Engineer: The site on replication factor A protein 3 from Gymnopilus dilepis includes a phenylalanine at the very tip of the chain shown.

The target reads: MSQVQSLEKSTRVNASMLPLFKGKMVRLTGKVVQVDKENGVFIVEASDGGQVAVLDNKNVTVKDPIVEVIGKVIEDNCISMATCVNMGCDLDLKLVNDVVNLIHDPRFFGKIF

The starting minibinder reads: MNKEEKSIDALLEIILALRDISEAIEEIKKDEEEKEEFKEDLKELFKEFKKRFMKISEESLKKKVIKKLKEIFDEFLESQ

Predicted starting complex, target first:
């Protein structure tokens, strides 16, 4: 395994933030609303309610309704998945969105985060 | 899924948020100049995360989360 993988920062985001992170690694938590295994795509409703297309070239099995997607933003509403973490079925997405918004508050983002 | 998995799911969200906060704080701690530069911003950040975590309805979970949050920020909080 190469030494570089642990150095790439990934920022927690919701769907509305994706255009600002084009080409960057992000972490997006949301509810799986559609799976298209034949085309290697699934749709996640992010913590802010926006829909995000996830390209899964590894054809990972999505077991849980809620997942954390870690990947590179390739379009305004599309992530090329590196990793998908199952997050169960009872996660409070409203609290998740509050935390994401706080991370991006100008008082803290680009300084602390 | 068993009955414990429901509780674990709620905990997992909070653990991930606390881990993100802790990692950010540890980067700041490595540089003495940044610790002083960001001291007031870090106090404000603590207040904002505490406000969010006070919304947690299960009292014992809320207490554990707030205690952990305070431990992460303890170097930057002033005690009277």
């Amino acid at each position: 395994m190469s030494q570089v993988q642990s150095l790439e920062k990934s920022t927690r985001v919701n769907a509305s933030m994706l255009p600002l992170f084009k080409g960057k690694m992000v972490r997006l938590t949301g509810k799986v609303v559609q799976v298209d295994k034949e085309n290697g795509v699934f749709i996640v409703e992010a913590s802010d309610g926006g829909q995000v297309a996830v390209l899964d070239n590894k054809n990972v099995t999505v077991k849980d309704p809620i997942v954390e997607v870690i990947g590179k933003v390739i379009e305004d509403n599309c992530i090329s998945m590196a990793t998908c973490v199952n997050m169960g079925c009872d996660l409070d997405l409203k609290l998740v969105n509050d935390v994401v918004n706080l991370i991006h508050d100008p008082r803290f983002f680009g300084k602390i985060f | 899924m068993n009955k414990e998995e429901k509780s674990i799911d709620a905990l997992l969200e909070i653990i991930l948020a606390l881990r993100d906060i802790s990692e950010a704080i540890e980067e700041i701690k490595k540089d003495e100049e940044e610790k002083e530069e960001f001291k007031e911003d870090l106090k404000e950040l603590f207040k904002e995360f505490k406000k969010r975590f006070m919304k947690i309805s299960e009292e014992s979970l809320k207490k554990k989360v707030i205690k952990k949050l305070k431990e992460i920020f303890d170097e930057f909080l002033e005690s009277q």

What surrounds that residue?

Analyst: The target's Phe113 shares a loop with Ile112, Phe108 and Arg107, near a helix bearing Leu95, Val99 and Leu102. All structures and outcomes here are computational estimates, and none has been measured.

Engineer: What does arginine in place of the binder's Ile14 do?

Analyst: It ranks far worse, with no reliable placement on the target. Ile14 has no steady target contact, so the contacts don't explain this.

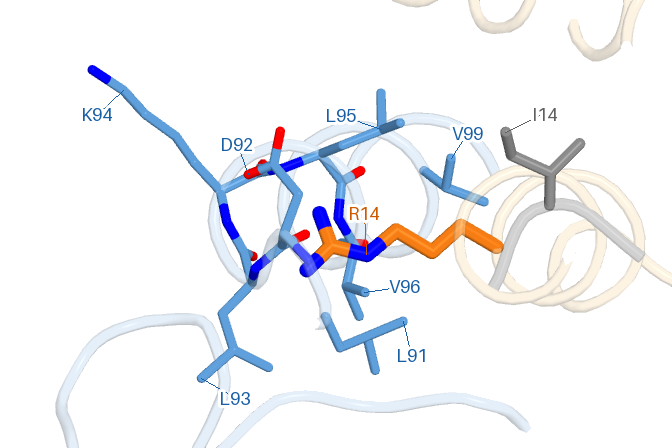
Arginine in place of Ile14, overlaid on the earlier pose near Leu95 and Val96, with the old side chain gray, the new orange and target residues blue. These views use one predicted model apiece and draw its polar contacts as dashes; the text goes by what most predictions agree on, which may be fewer bonds.

Engineer: And tyrosine in place of Lys55?

Analyst: That is expected to hurt badly. Lys55 forms a salt bridge with the target's Asp98, which neutral tyrosine cannot replace, perhaps explaining why the pose becomes uncertain.

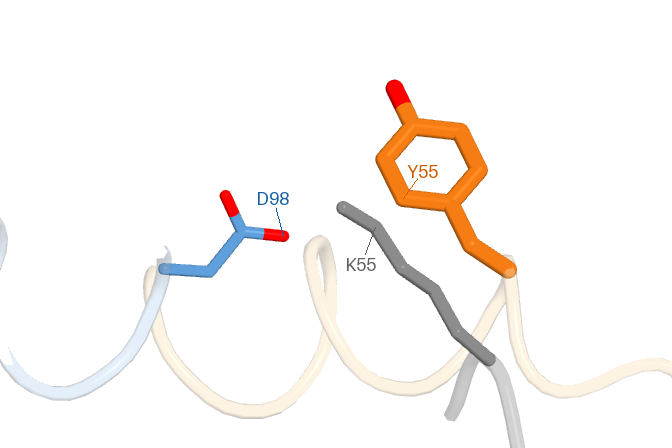
Tyrosine in place of Lys55, with the target's Asp98.

Engineer: What about alanine in place of Ile15?

Analyst: It ranks better and becomes the running best. Neither side chain steadily touches the target, but the binder's Phe53 now meets the target's Val99, so the benefit may be indirect.

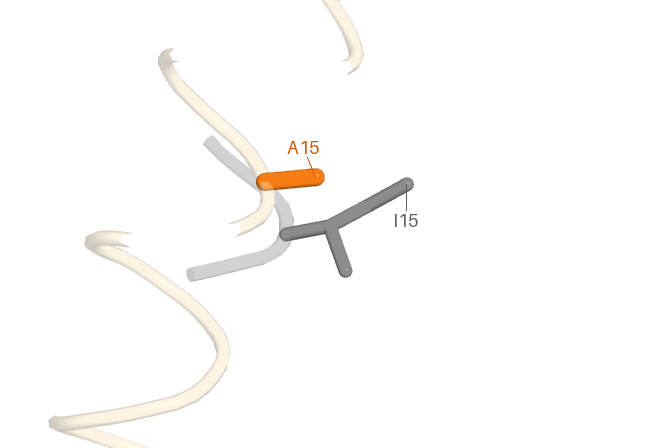
Alanine in place of Ile15, with no target residue close enough to draw.

Engineer: Proline in place of Met1, with isoleucine in place of Glu13?

Analyst: The ranking hardly moves, and neither is kept. Position 1 stays off the interface, while either residue at 13 lies against the target's Met87 and Leu91. The binder's Ile21 reaches the target's Phe113, but other contacts slip.

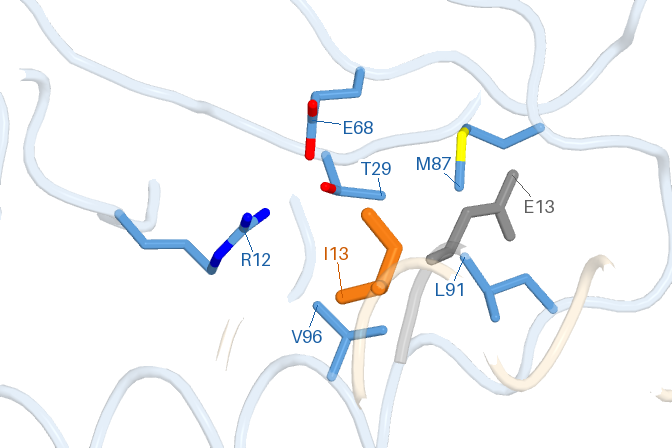
Isoleucine in place of Glu13 near Met87 and Leu91, with the old binder overlaid on the new pose.

Engineer: Suppose we have arginine in place of Leu11, lysine in place of Phe38 and leucine in place of Phe49.

Analyst: This is predicted to boost binding greatly, and all three carry forward. Arg11 gains contact with the target's Met87. Lys38 still touches the target's Lys111 and adds a hydrogen bond to its backbone, impossible for a phenyl ring. Leu49 keeps the target's Val99 and Leu102 but releases Phe113. The pose shifts, bringing the binder's Ile14 to the target's Arg12 and its Ala15 to the target's Leu91. No single mutation can take the credit.

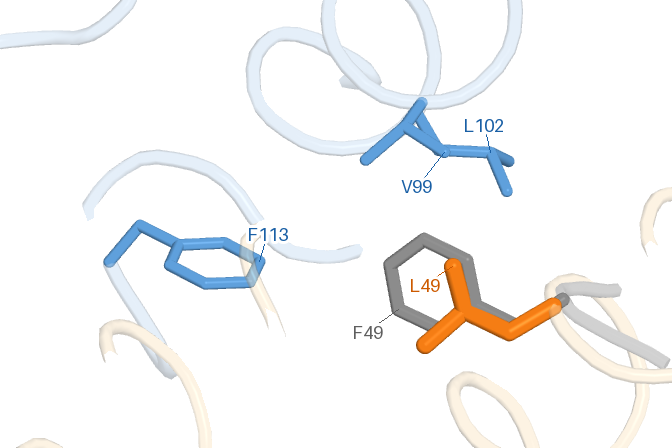
Leucine in place of Phe49, with Val99, Leu102 and Phe113.

Engineer: Alanine in place of Leu16, proline in place of Glu44 and glycine in place of Glu48?

Analyst: The variant ranks far worse, without a dependable pose. Leu16 normally covers the target's Leu95 and Val96, and both glutamates pair with its Arg107. Proline and glycine also tend to destabilize helices, so several causes are plausible.

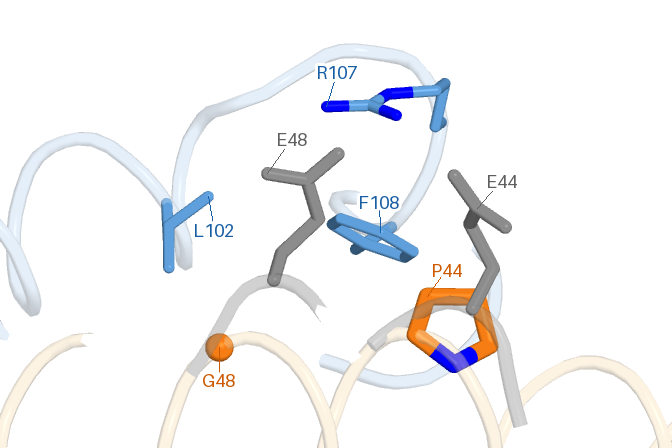
Proline in place of Glu44 and glycine in place of Glu48, overlaid on the earlier pose by Arg107 and Phe108.

Engineer: How about arginine in place of Ile14, valine in place of Asp20 and glutamine in place of Glu44?

Analyst: Together they are expected to reduce affinity sharply, and the placement is unclear. Asp20 and Glu44 lose the charges that pair with the target's Arg12 and Arg107, though the mutation at 14 might suffice alone.

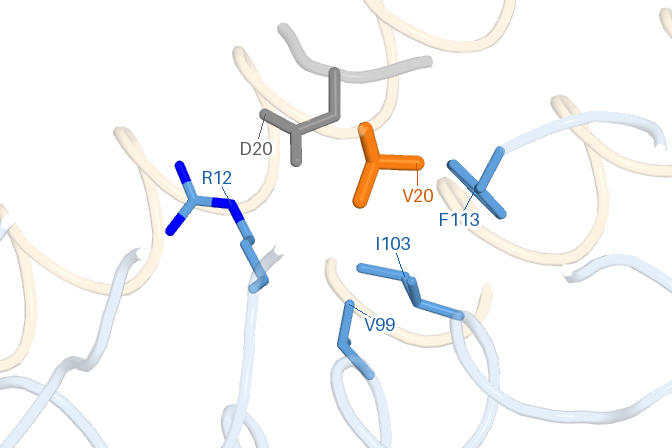
Valine in place of Asp20, overlaid on the earlier pose near Arg12 and Phe113.

Engineer: Leucine in place of Ile21?

Analyst: It ranks worse. Isoleucine rests against the target's Phe113, whereas leucine only grazes it, and the binder's Phe53 loses the target's Val99. The two are equal in size, so branching probably matters here.

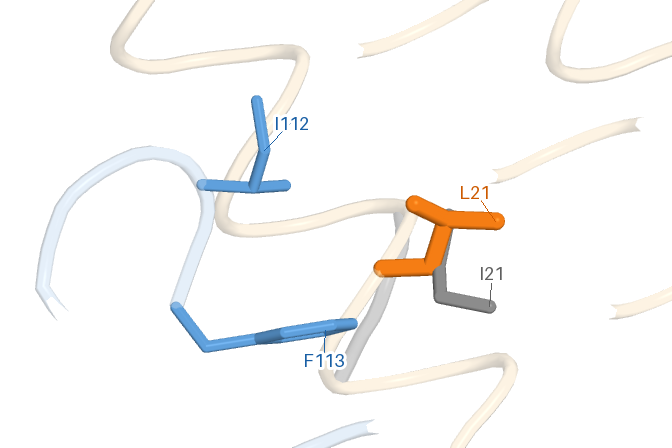
Leucine in place of Ile21, with Ile112 and Phe113.

Engineer: Methionine in place of Leu12, plus leucine in place of Glu48?

Analyst: Predicted binding is essentially unchanged, so the running best stands. Met12 meets the target's Leu91 more fully. Leu48 keeps the target's Leu102 and Phe108 but gives up the Arg107 salt bridge, while the binder's Arg52 gains one with the target's Asp98. These may offset each other.

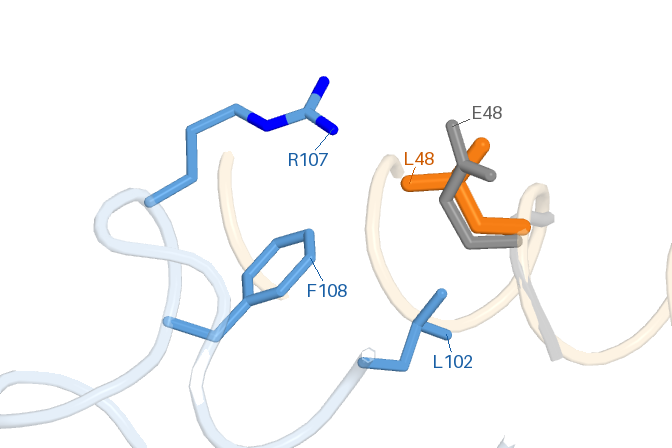
Leucine in place of Glu48, with Leu102, Arg107 and Phe108.

Engineer: What of methionine in place of Ala15, valine in place of Leu45 and tryptophan in place of Arg52?

Analyst: They are expected to hurt severely, leaving no trustworthy pose. Methionine may crowd the target's Leu91, valine may fall short of its Phe108 and Phe113, and tryptophan puts uncharged bulk beside its Asp98. The effects cannot be separated.

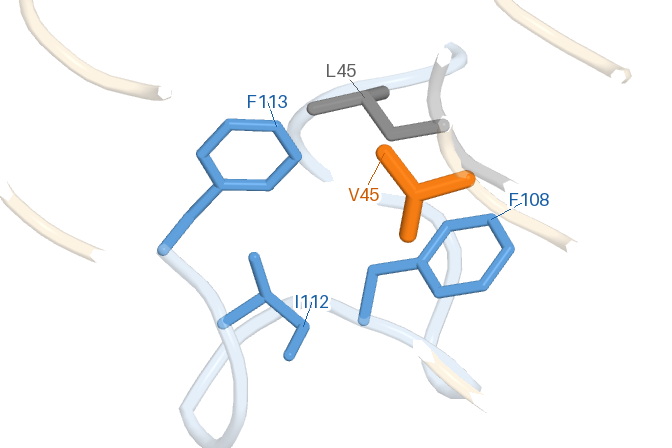
Valine in place of Leu45, with Phe108, Ile112 and Phe113.

Engineer: Glutamate in place of Asp41, and aspartate in place of Glu48?

Analyst: This pair ranks far worse, and the binder finds no settled position. Charge is preserved, but reach changes. Asp41 touches the target's Ile112, while a shorter acid at 48 may cover its Leu102 and Phe108 poorly.

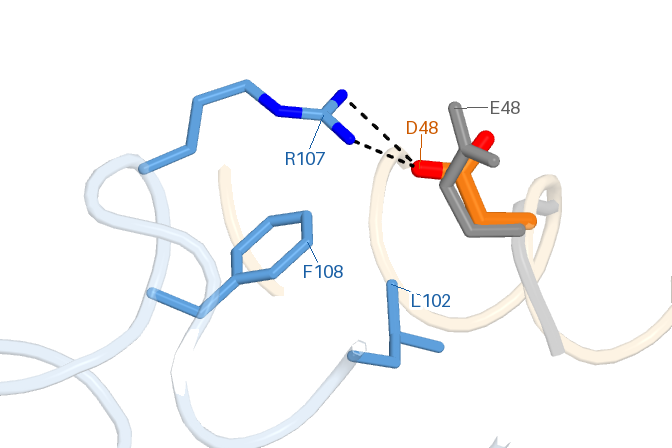
Aspartate in place of Glu48, with Leu102, Arg107 and Phe108.

Engineer: Leucine in place of Glu48, now with valine in place of Leu61?

Analyst: That is expected to enhance affinity, and both join the running best. Leu48 offers the target's Leu102 and Phe108 a nonpolar partner, at the cost of the Arg107 salt bridge. The binder's Arg52 again pairs with the target's Asp98, and its Leu45 regains the target's Ile112. Position 61 makes no steady contact, yet Leu48 gave no gain alongside Met12, so the credit stays with the pair.

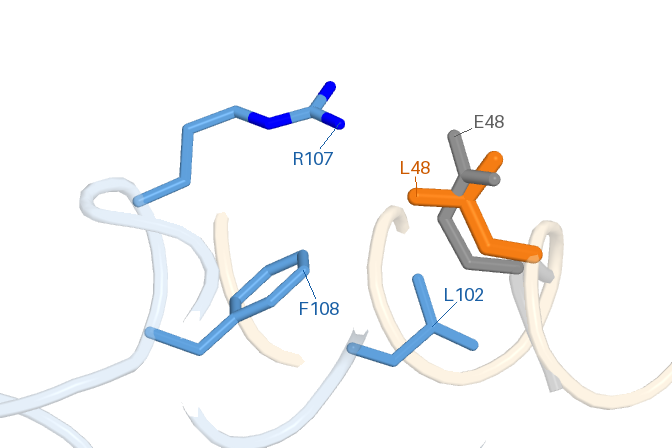
Leucine in place of Glu48, beside Leu102, Arg107 and Phe108.

Engineer: Arginine in place of Ile14, with leucine in place of both Ile21 and Ile25?

Analyst: A large drop in binding is predicted, with no convincing pose. The mutations at 14 and 21 each ranked worse alone. Ile25 has no steady target contact, and its share is unknown.

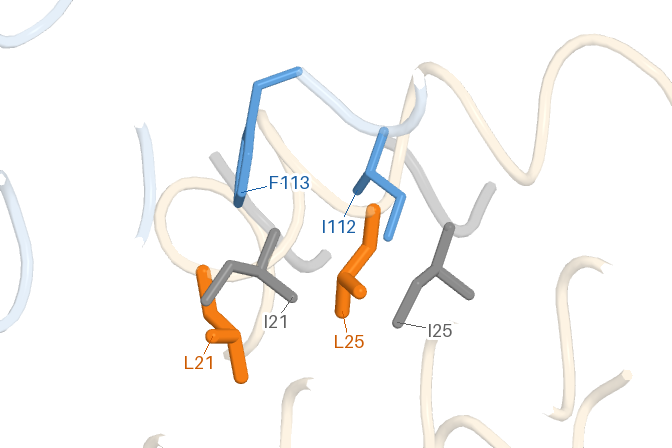
Leucine in place of Ile21 and Ile25, overlaid on the earlier pose near Ile112 and Phe113.

Engineer: Tryptophan in place of Leu16, tyrosine in place of Lys38 and valine in place of Phe53?

Analyst: These rank far worse. Trp16 keeps the target's Leu95 but trades Val96 for Val99. Tyr38 touches the target's Lys111 and Ile112 without the backbone hydrogen bond. Val53 loses the contacts phenylalanine makes with the target's Leu95 and Val99, probably through shorter reach. Any of these could contribute.

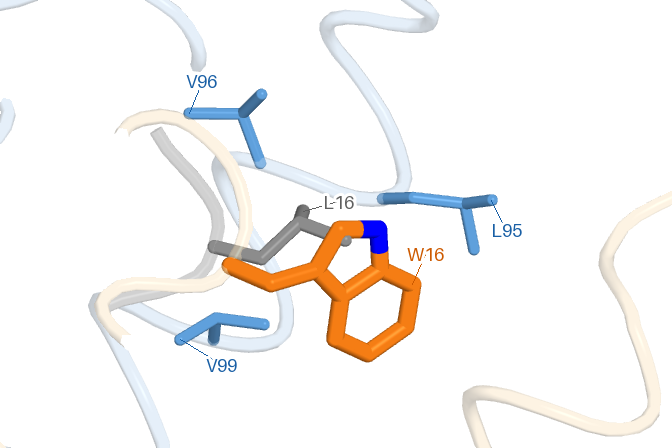
Tryptophan in place of Leu16, with Leu95, Val96 and Val99.

Engineer: Arginine in place of Ile14, paired with lysine in place of Met54?

Analyst: It is predicted to diminish binding greatly, and the pose is unresolved. Ile14 hydrogen-bonds through its backbone to the target's Arg12, while Met54 has no steady contact.

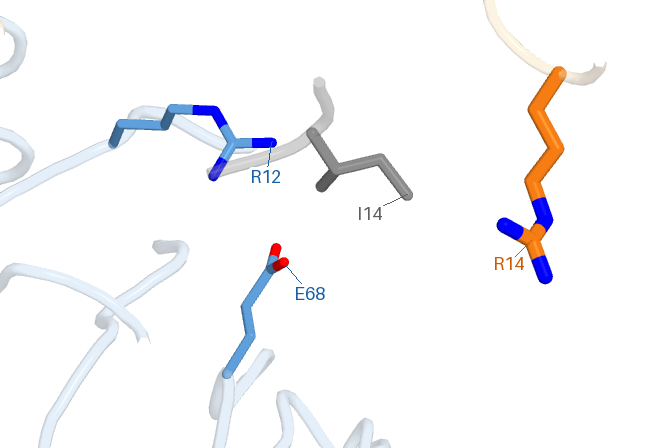
Arginine in place of Ile14, overlaid on the earlier pose by Arg12 and Glu68.

Engineer: And arginine in place of Ile14 by itself, on this running best?

Analyst: Alone it also ranks far worse, again with no reliable pose, so its companions in other variants cannot be blamed from those results. Arginine could keep a backbone bond, and it also hurt when position 14 had no target contact. Isoleucine may therefore support the binder's own packing.

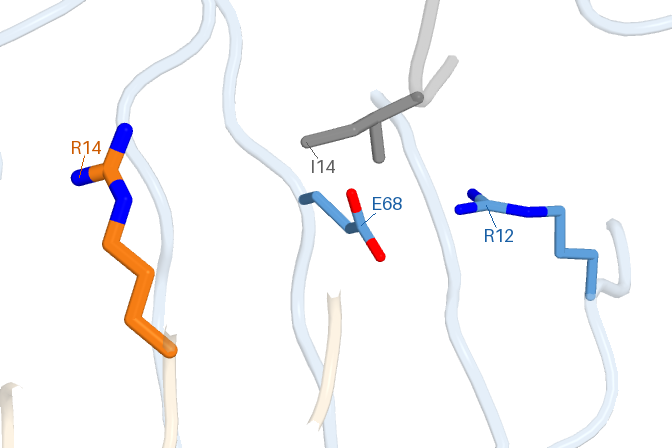
Arginine in place of Ile14 alone, overlaid on the earlier pose near Arg12 and Glu68.

Engineer: Arginine in place of Ala15, with aspartate in place of Glu44?

Analyst: That is expected to hurt. Arg15 loses alanine's contact with the target's Leu91. Asp44 retains the target's Phe108 but not the Arg107 salt bridge, perhaps being too short. The pose shifts, and the binder's Ile14 loses its backbone bond.

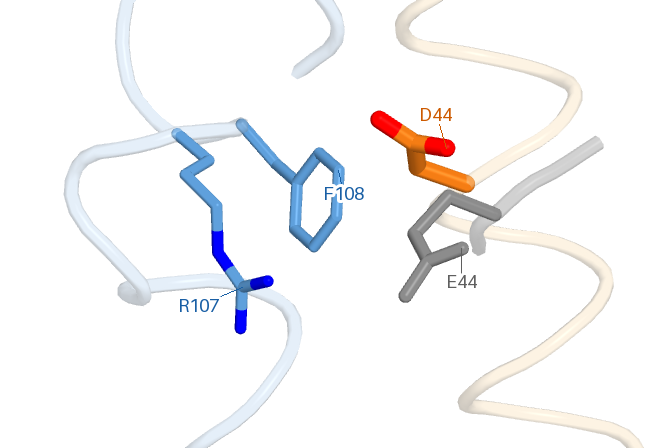
Aspartate in place of Glu44, with Arg107 and Phe108.

Engineer: Arginine in place of Glu4?

Analyst: It ranks about level and is not kept. This loop position makes no steady target contact with either charge, although the binder's Ala24 slips off the target's Ile112.

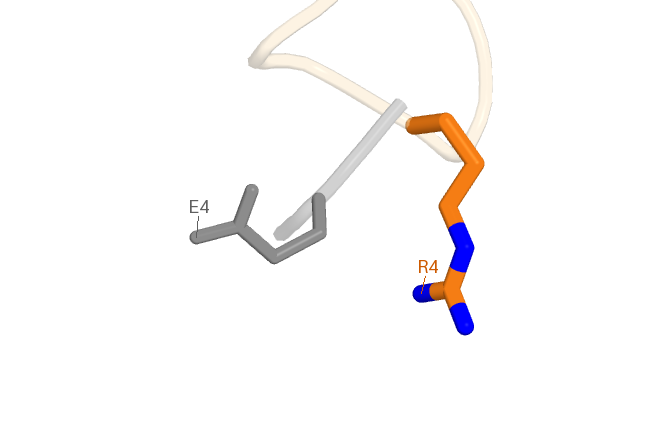
Arginine in place of Glu4, with no target residue close enough to draw.

Engineer: Which design comes out best overall?

Analyst: The one carrying Arg11, Ala15, Lys38, Leu48, Leu49 and Val61. It ranks far better than the start, with a confidently predicted interface.

Its sequence is: MNKEEKSIDARLEIALALRDISEAIEEIKKDEEEKEEKKEDLKELFKLLKKRFMKISEESVKKKVIKKLKEIFDEFLESQ

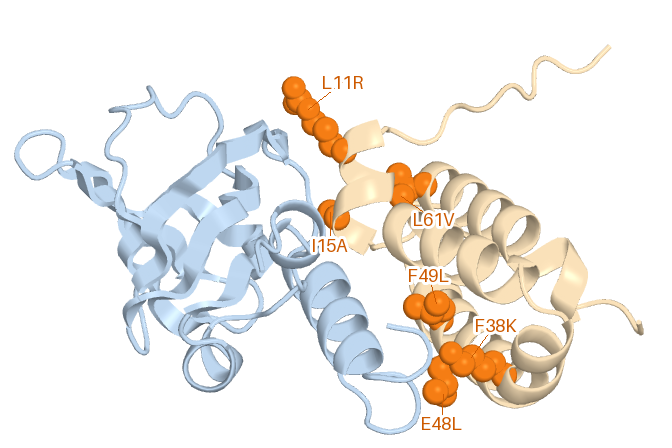
The final complex, with the target pale blue, the binder pale orange and side chains that differ from the start as orange spheres.

Engineer: So what does this target want from a binder?

Analyst: The predictions favor well-fitted nonpolar side chains at the center. The binder's Leu16, Leu48, Leu49 and Phe53 cover the target's helix from Leu95 to Leu102, while Ile21, Leu42 and Leu45 meet its Phe108, Ile112 and Phe113 between them. Around these, they favor complementary polar groups: the binder's Asp20 and Glu44 for the target's Arg12 and Arg107, its Arg11 and Arg52 for the target's Asp64 and Asp98, and its Lys38 for the backbone of the target's Lys111. Position 15 does best small.

They disfavor arginine at 14, leucine at 21 and, in the starting design, tyrosine at 55. Shortened acids at 44 or 48 and helix-breaking residues also look unfavorable, though those appear only alongside other mutations.